# Substitutions in a minibinder against an Arc family DNA-binding protein

The binder covered two helical stretches and an intervening loop of an Arc family DNA-binding protein from Stenotrophomonas maltophilia. This surface mixed nonpolar side chains with polar and charged ones.

Target sequence: MARTDPQVNIRIPSALKERLEDVAGESGRSLTAEIVHRLELSFESPNPAPGSLGLRADLAARREINQSTVEMLMRSVNRLDVILREGGSGPYPGKNAGKSAQQALQDAQEALEVFRGQVEAANLILSEIAIAEATGAELEIEDVRQYAKDRGLI

Starting 94-residue minibinder: SDLRDRAKEIFDRIQEFAQEVEEADDEDDEELSQLYQQLQNLDDRVKQLRRRVEDSSDGSDSDSSVQSIRQLIRYIGIILDFPFDEIEEILEDR

Co-folded model of the target and the binder:
Amino acid sequence: MARTDPQVNIRIPSALKERLEDVAGESGRSLTAEIVHRLELSFESPNPAPGSLGLRADLAARREINQSTVEMLMRSVNRLDVILREGGSGPYPGKNAGKSAQQALQDAQEALEVFRGQVEAANLILSEIAIAEATGAELEIEDVRQYAKDRGLI
Amino acid sequence: SDLRDRAKEIFDRIQEFAQEVEEADDEDDEELSQLYQQLQNLDDRVKQLRRRVEDSSDGSDSDSSVQSIRQLIRYIGIILDFPFDEIEEILEDR
């Protein structure tokens, strides 16, 4: 629900709103996020996605989420480095839950390495798809899709 | 396994939720309250998942299967700390 996204004003029956609120609560999503999620699903055909086009879209979407996570973790690492080097105090993820700054830094660095690996892996597969398309080389799309799915890249 | 699928589902939702919190209007008190309630619900789901993993562990765990689920739970906890701190900071500035 970005501030730059367009807004659409609609009225929905109260019973439907309540059902959406219930499902959103169970899913851990806001009401708006649940509605957007279901609208996105309604445009996904039961037909399989086109060959490499669908796989590329799925890879890119998960990659962007992983990249956002990487950037979030990098900001935390940078803050924690300053705190630990200068002996300061300040906010960092997990402080209110009792994590020490050293523990939070170690956690963030470990997670950062994993998610950077996932972004890199997605980029490599996307590059292989682009090269195959540009050269006319045969690419076994369903094998690549399964490989990506097994590694959480889609 | 069912636990692995559930852990993956919760993990994916939490990554998406962290983005939603980052994009939220920090002057919309009702949106922030709803997001905070959803954050608490997600935190409860993580606690339930952790208990289920511990209850189903019998000490003969395979390194690849159980360790993968434990790693997902660990990353879930790390990622959840971000929206908790962000929402609480916004609410304190009010």
């Amino acid at each position: 629900m970005a501030r730059t996204d367009p807004q659409v004003n609609i009225r929905i029956p109260s019973a439907l709103k309540e059902r959406l609120e219930d499902v959103a609560g169970e899913s851990g999503r806001s009401l708006t996020a649940e509605i957007v999620h279901r609208l996105e699903l309604s445009f996904e055909s039961p037909n399989p996605a086109p060959g490499s086009l669908g796989l590329r879209a799925d890879l890119a979407a998960r990659r962007e989420i992983n990249q956002s996570t990487v950037e979030m973790l990098m900001r935390s690492v940078n803050r924690l480095d300053v705190i630990l080097r200068e002996g300061g105090s300040g906010p960092y993820p997990g402080k209110n839950a009792g994590k020490s700054a050293q523990q939070a830094l170690q956690d963030a660095q470990e997670a950062l390495e994993v998610f950077r690996g996932q972004v890199e892996a997605a980029n490599l597969i996307l590059s292989e798809i682009a090269i195959a398309e540009a050269t006319g080389a045969e690419l076994e799309i369903e094998d690549v899709r399964q490989y990506a799915k097994d590694r959480g890249l889609i | 396994s069912d636990l692995r699928d559930r852990a993956k589902e919760i993990f994916d939702r939490i990554q998406e939720f962290a983005q939603e919190v980052e994009e939220a209007d920090d002057e919309d008190d009702e949106e922030l309250s709803q997001l905070y309630q959803q954050l608490q619900n997600l935190d409860d789901r993580v606690k339930q998942l952790r208990r289920r993993v511990e209850d189903s562990s019998d000490g003969s765990d395979s390194d690849s299967s159980v360790q993968s689920i434990r790693q997902l739970i660990r990353y879930i906890g790390i990622i959840l700390d971000f929206p908790f701190d962000e929402i609480e900071e916004i609410l304190e500035d009010r």

Binder helix 1 lay against target R62, I65, N66 and T69, while helix 3 reached target M72, the loop around P93 and the stretch from D107 to V114. All structures and effects described here were computed, not measured experimentally.

Each trial modified the best design so far, called the reference. Residues belong to the binder unless labelled as the target's.

## Trial 1: R70H

R70, in helix 3, had no persistent contact with the target. Predicted binding was stronger with R70H, which became the reference. The histidine made no lasting contact either, but the binder shifted, and D85 exchanged a hydrogen bond to the target G94 backbone for a salt bridge with target R79. The benefit was presumably indirect.

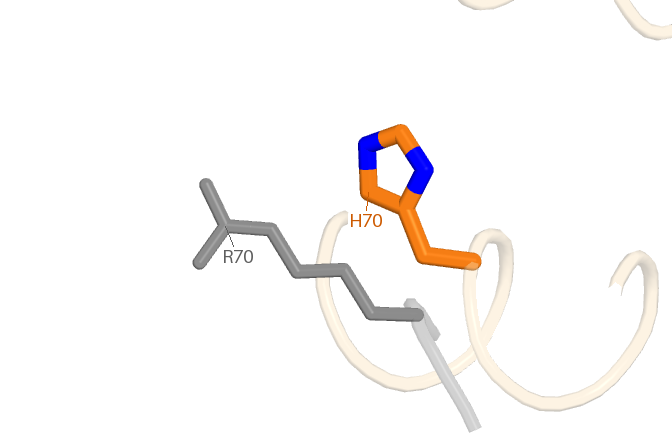
R70H, with the old side chain gray and the new one orange; target residues, blue in close-ups, were too distant to draw. These views use one predicted model apiece and draw its polar contacts as dashes; the text counts only contacts that most of the models share.

## Trial 2: P83A

P83, in helix 3, only grazed target M72. P83A was predicted to improve binding and was kept. Alanine was equally peripheral, but Y75, D81 and F82 gained packing against target E110, K95 and L80, respectively, while D85 lost its salt bridge. Proline lacks a backbone amide hydrogen, so its removal may have let the helix settle better.

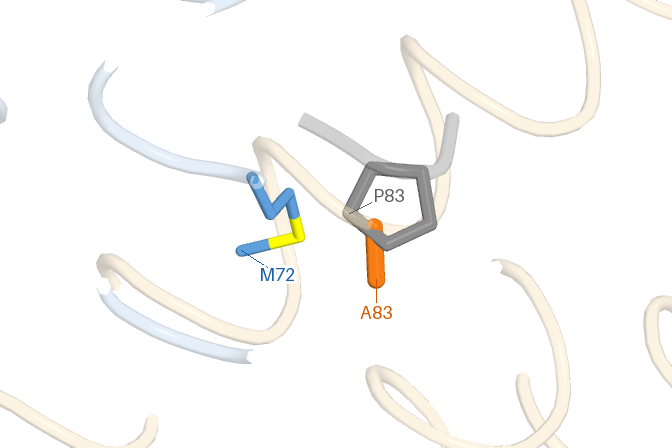
P83A beside target M72.

## Trial 3: Q15R, E22K and D85E

In helix 1, Q15 hydrogen-bonded to target R62, N66 and T69, and E22 lay near the like-charged target E71. In helix 3, D85 hydrogen-bonded to target N96 and the K95 backbone. Together, the substitutions lowered predicted affinity and were discarded.

K22 formed a salt bridge with target E71, but R15 brought positive charge close to target R62 and no longer bonded to target T69. E85 rested on target P93 without the loop hydrogen bonds. These costs may have outweighed the new pairing.

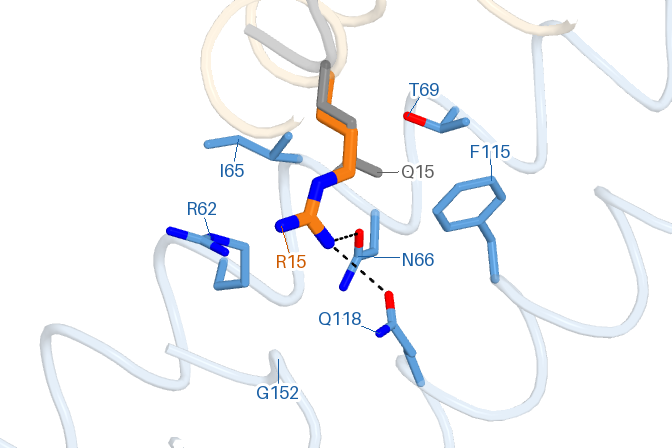
Q15R among target R62, I65, N66, T69, F115 and Q118.

## Trial 4: K8L, E22I and F84E

K8 and E22 in helix 1 faced like charges, target R62 and E71, while F84 in helix 3 leaned on target K95. The combination was predicted to destabilize the complex and was dropped. L8 and I22 found no regular partners, and E84 met target N96. The binder moved and lost the bonds from D12 and Q15 to target R62, possibly costing more than was gained by relieving repulsion.

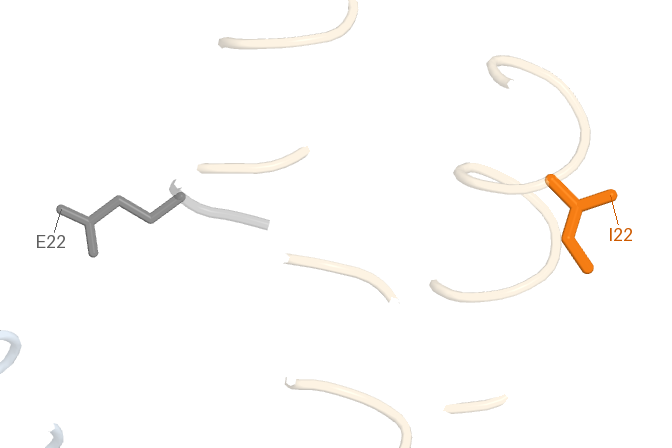
E22I, with the old binder overlaid on the new pose and no target residue near enough to draw.

## Trial 5: D5R, F11L and A18V

Along helix 1, D5 had no consistent partner, F11 packed against target F115, and A18 brushed target T69 and M72. This set was predicted to be advantageous and was carried forward. V18 packed against target S68 and M72, whereas L11 scarcely reached target F115 and R5 stayed unengaged. Valine plausibly filled space that alanine left open, although its contribution was not isolated.

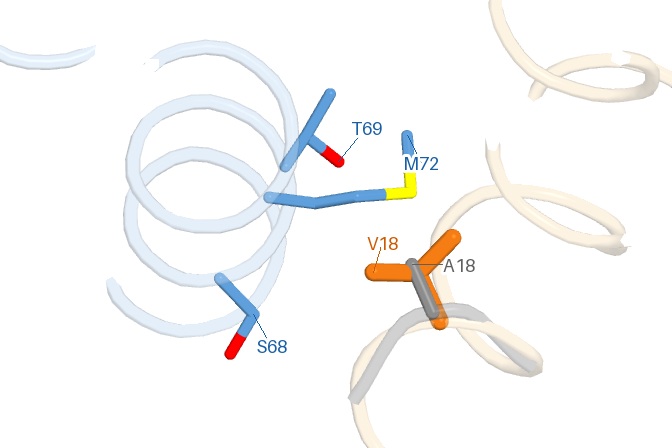
A18V with target S68, T69 and M72.

## Trial 6: L11M, F82Y and F84H

L11 lightly touched target F115. In helix 3, F82 nestled among target M72, S76, L80, Y92, A104 and A108, and F84 contacted target K95. Predicted binding was weaker after the substitutions, so the reference stood.

M11 packed against target F115, but H84 disengaged. Y82 touched target M72 and P93 and hydrogen-bonded to target R75, leaving the rest of the pocket. Its hydroxyl may have redirected the ring, though the decline could not be assigned to one substitution.

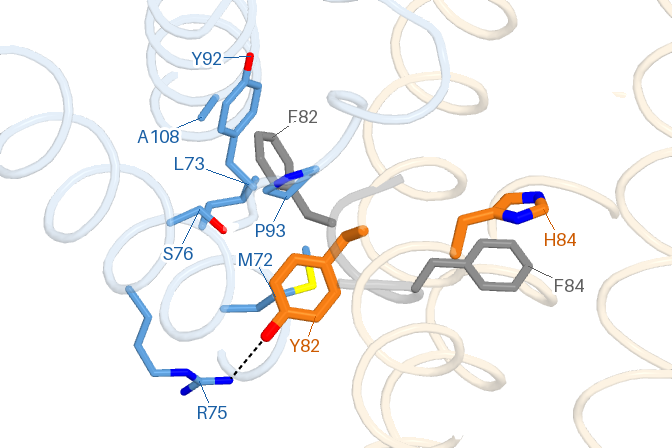
F82Y and F84H with target M72, R75, S76, Y92 and P93.

## Trial 7: D58G, F82L and D85V

D58 lay in a loop off the interface, F82 occupied its pocket, and D85 hydrogen-bonded to target Y92 and the K95 backbone. These substitutions were predicted to impair binding and were not kept. L82 contacted target M72, L73 and P93, V85 contacted target Y92 and P93, and G58 had no partner. Valine's side chain cannot form hydrogen bonds, which may have loosened the hold on the target loop.

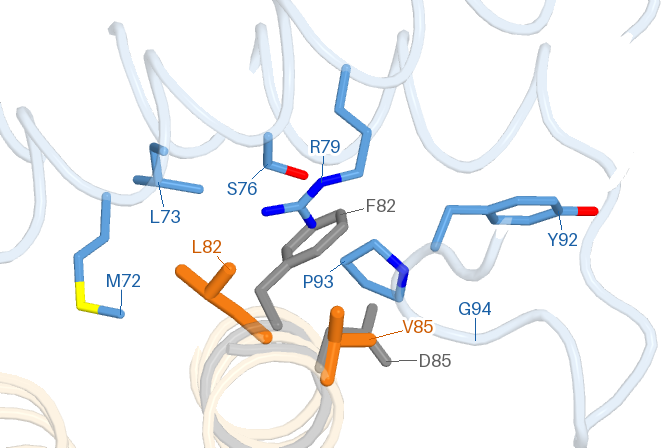
F82L and D85V with target M72, L73, Y92, P93 and G94.

## Trial 8: Q19L, F82L and F84L

Q19, in helix 1, lay against target I65 and S68, F82 filled the pocket beside target M72, and F84 touched target K95. Predicted affinity was about the same with the leucines, and the reference was retained. L19 met target E64 and S68, L82 met target M72, S76 and P93, and L84 lost contact. Neither aromatic ring appeared essential, suggesting that F82L alone did not explain trial 7.

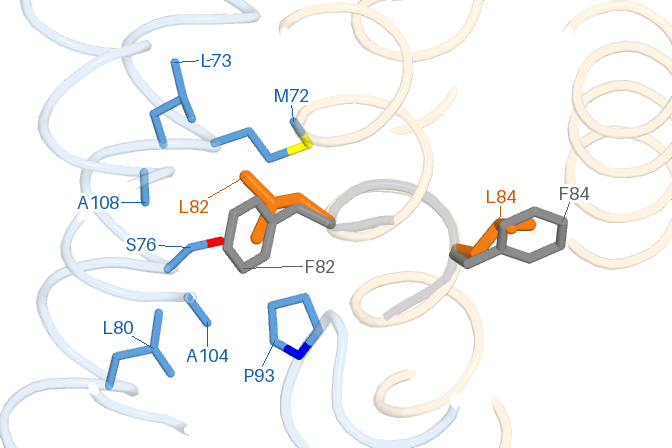
F82L and F84L with target M72, S76, L80, P93 and A108.

## Trial 9: Q15I

Q15 hydrogen-bonded to target N66 and T69 and packed against target I65 and F115. Q15I was predicted to be severely damaging and was rejected. Isoleucine touched target I65 and T69 but could not replace the bonds made by the amide. This part of the target apparently needed a polar partner as well as packing.

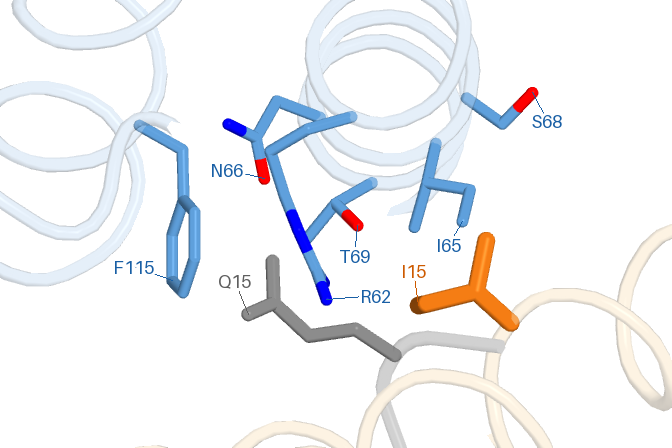
Q15I among target R62, I65, N66, T69 and F115.

## Trial 10: R74E, I78T and D81P

In helix 3, R74 formed salt bridges with target D107 and E110, I78 touched target D107, and D81 touched target K95 and N96. The set was predicted to be tolerated, without displacing the reference. T78 and P81 kept the same partners, E74 faced the like-charged target E110, and V66 gained contact with target D150. The contacts did not explain why charge reversal cost so little.

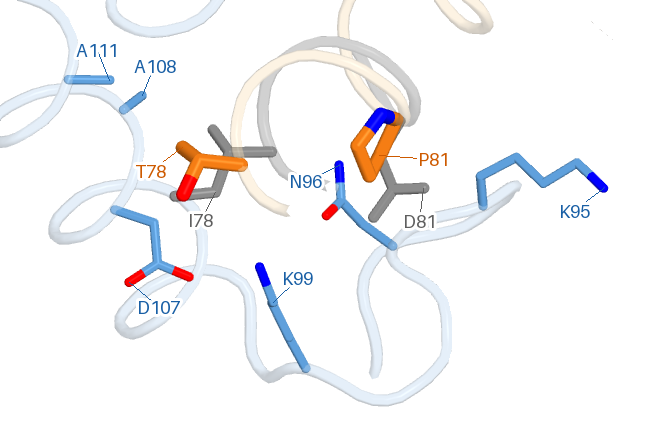
D81P and I78T with target K95, N96, K99, D107 and A111.

## Trial 11: R6E, F82N and E89D

R6 in helix 1 was off the interface, F82 sat in its largely nonpolar pocket, and E89 in helix 3 paired with target R79. The substitutions were predicted to stabilize the complex and entered the reference.

N82 hydrogen-bonded to target S76 and packed against target M72 and P93, while E6 and D89 made no sustained contact. Nearby, I78 reached target A111, and D81 gained target P93 and a salt bridge with target K99. A smaller, polar residue at 82 may have allowed this rearrangement, but it was not tested alone.

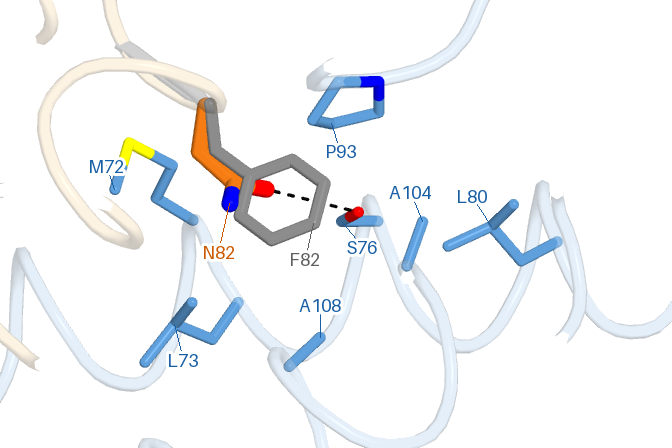
F82N with target M72, S76, L80, P93 and A108.

## Trial 12: E16R

E16, in helix 1, formed a salt bridge with target R62 and rested on target I65. E16R left predicted binding essentially unchanged and was not adopted. Arginine kept the packing despite facing a like charge, so this salt bridge seemed dispensable, perhaps because D12 also paired with target R62.

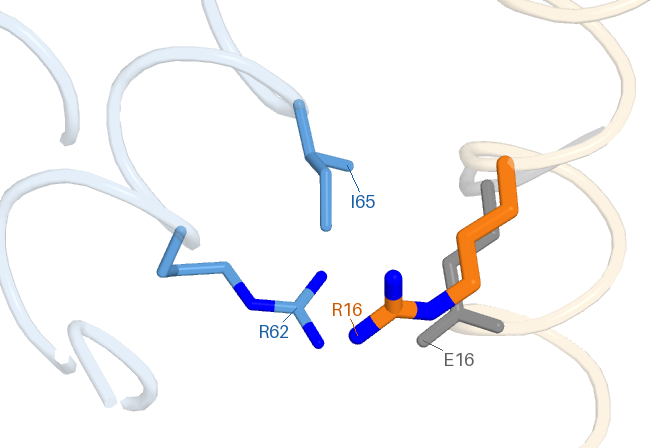
E16R beside target R62 and I65.

## Trial 13: D81Y

D81 lay against target P93 and G94 and paired with target K99. Predicted affinity was lower for D81Y, which was discarded. Tyrosine contacted target N96 instead, and both N82 and D85 lost target P93. Since uncharged proline had been tolerated in an earlier combination, bulk may have mattered more than the missing charge.

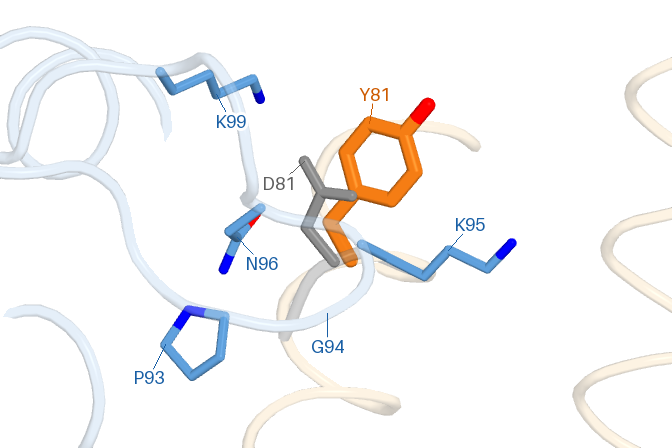
D81Y with target P93, G94, K95, N96 and K99.

## Trial 14: S57P, R74K and Y75L

Loop residue S57 had no stable partner, R74 bridged target D107 and E110, and neighbouring Y75 covered target E110, V114 and F115. The substitutions were predicted to be tolerated but were not carried forward. K74 kept the salt bridge to target E110, L75 packed against target A111, V114 and F115, and P57 stayed clear. Conserving charge and nonpolar packing probably sufficed.

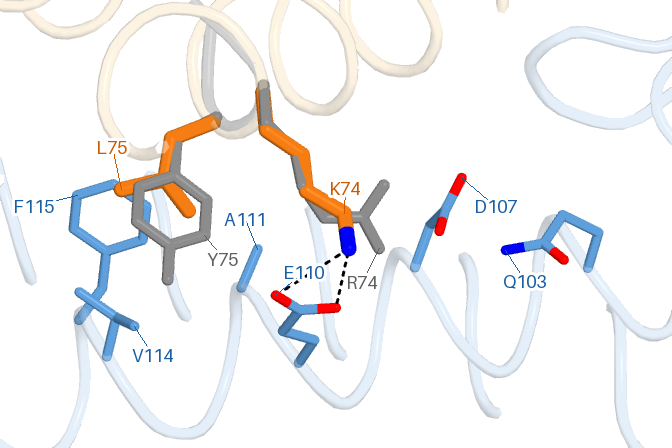
Y75L and R74K with target D107, E110, A111, V114 and F115.

## Trial 15: R74Q

R74 paired with the acidic target residues D107 and E110. R74Q was predicted to impair binding and was dropped. Glutamine hardly reached either, and Y75 and D85 lost packing against target E110 and Y92, respectively. The lost salt bridges probably contributed, although the tolerance of R74E in trial 10 suggested that their value depended on the surrounding sequence.

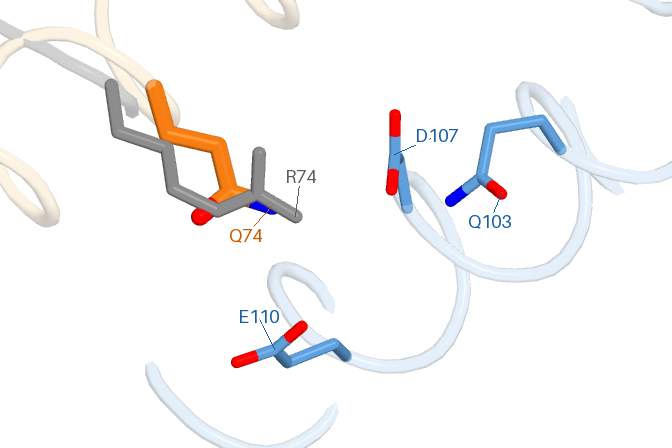
R74Q with target Q103, D107 and E110.

## Trial 16: D93A

D93, at the end of helix 3, made no persistent target contact. Predicted affinity was similar with D93A, and the reference stood. Alanine also stayed off the interface, consistent with a position of little consequence.

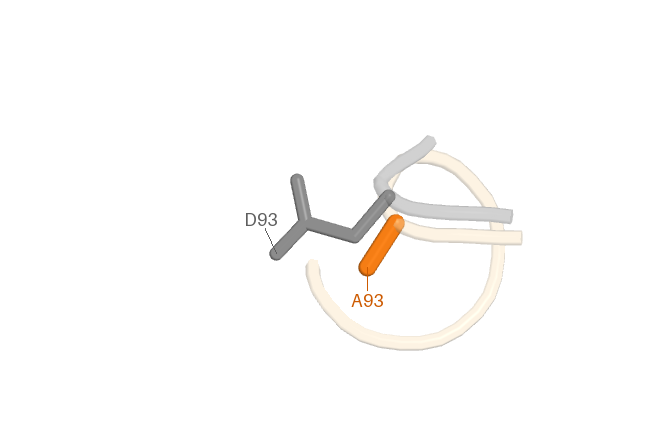
D93A, with no target residue close enough to draw.

## Trial 17: Q19L

Q19 packed against target I65 and S68. On its own, Q19L was predicted to be neutral and was not kept. As in trial 8, leucine contacted target E64 and S68 while V18 lost target S68, apparently an even exchange.

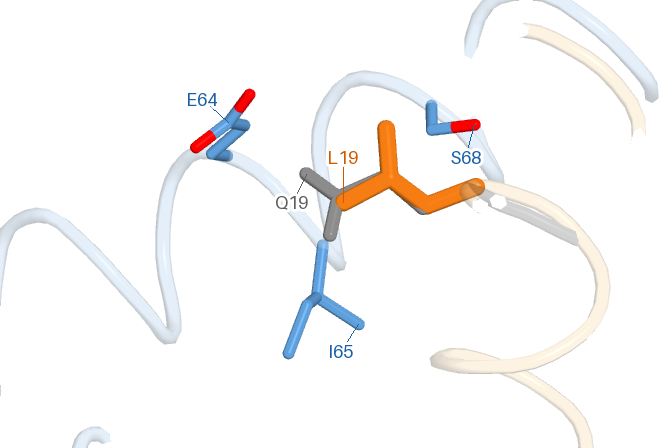
Q19L with target E64, I65 and S68.

## Trial 18: I79F

I79, in helix 3, sat among target T69, M72 and F115. With I79F, predicted binding was weaker, and the reference was retained. The ring kept those partners and added target L73, but Q15, Y75 and I78 lost packing against target F115, E110 and A111, respectively. The larger side chain may have wedged the surfaces apart.

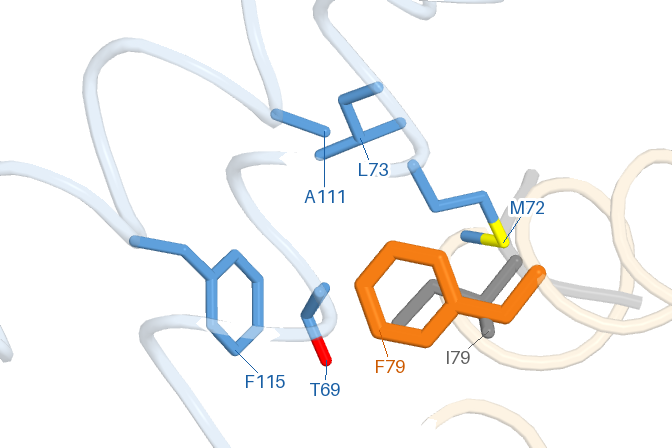
I79F among target T69, M72, L73, A111 and F115.

## The resulting design and the target's preferences

The best design came from trial 11 and carried D5R, R6E, F11L, A18V, R70H, F82N, P83A and E89D. Its predicted binding was far stronger than that of the starting design, and its interface was modelled with confidence.

Final sequence: SDLRREAKEILDRIQEFVQEVEEADDEDDEELSQLYQQLQNLDDRVKQLRRRVEDSSDGSDSDSSVQSIHQLIRYIGIILDNAFDEIEDILEDR

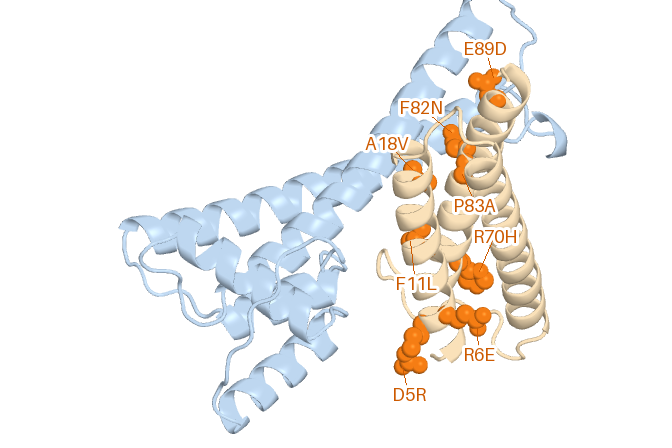
The final complex, with the target pale blue, the binder pale orange and side chains that differ from the start as orange spheres.

On binder helix 1, the predictions most clearly favored glutamine at 15, hydrogen-bonded to target N66 and T69. The best design flanked it with acidic D12 against target R62 and compact, nonpolar V18 against target S68 and M72. Positions 16 and 19 were more permissive.

On helix 3, the predictions generally favored a positive residue at 74 facing target D107 and E110, tyrosine or leucine at 75, and isoleucine over phenylalanine at 79. Near the target loop, the favored design used short polar or acidic side chains at 81, 82 and 85, meeting target K99, S76 and R79, respectively. H70 and A83 were predicted to help despite little or no direct contact. The predictions argued against a nonpolar residue at 15, glutamine at 74, and bulky aromatic rings at 79 or 81.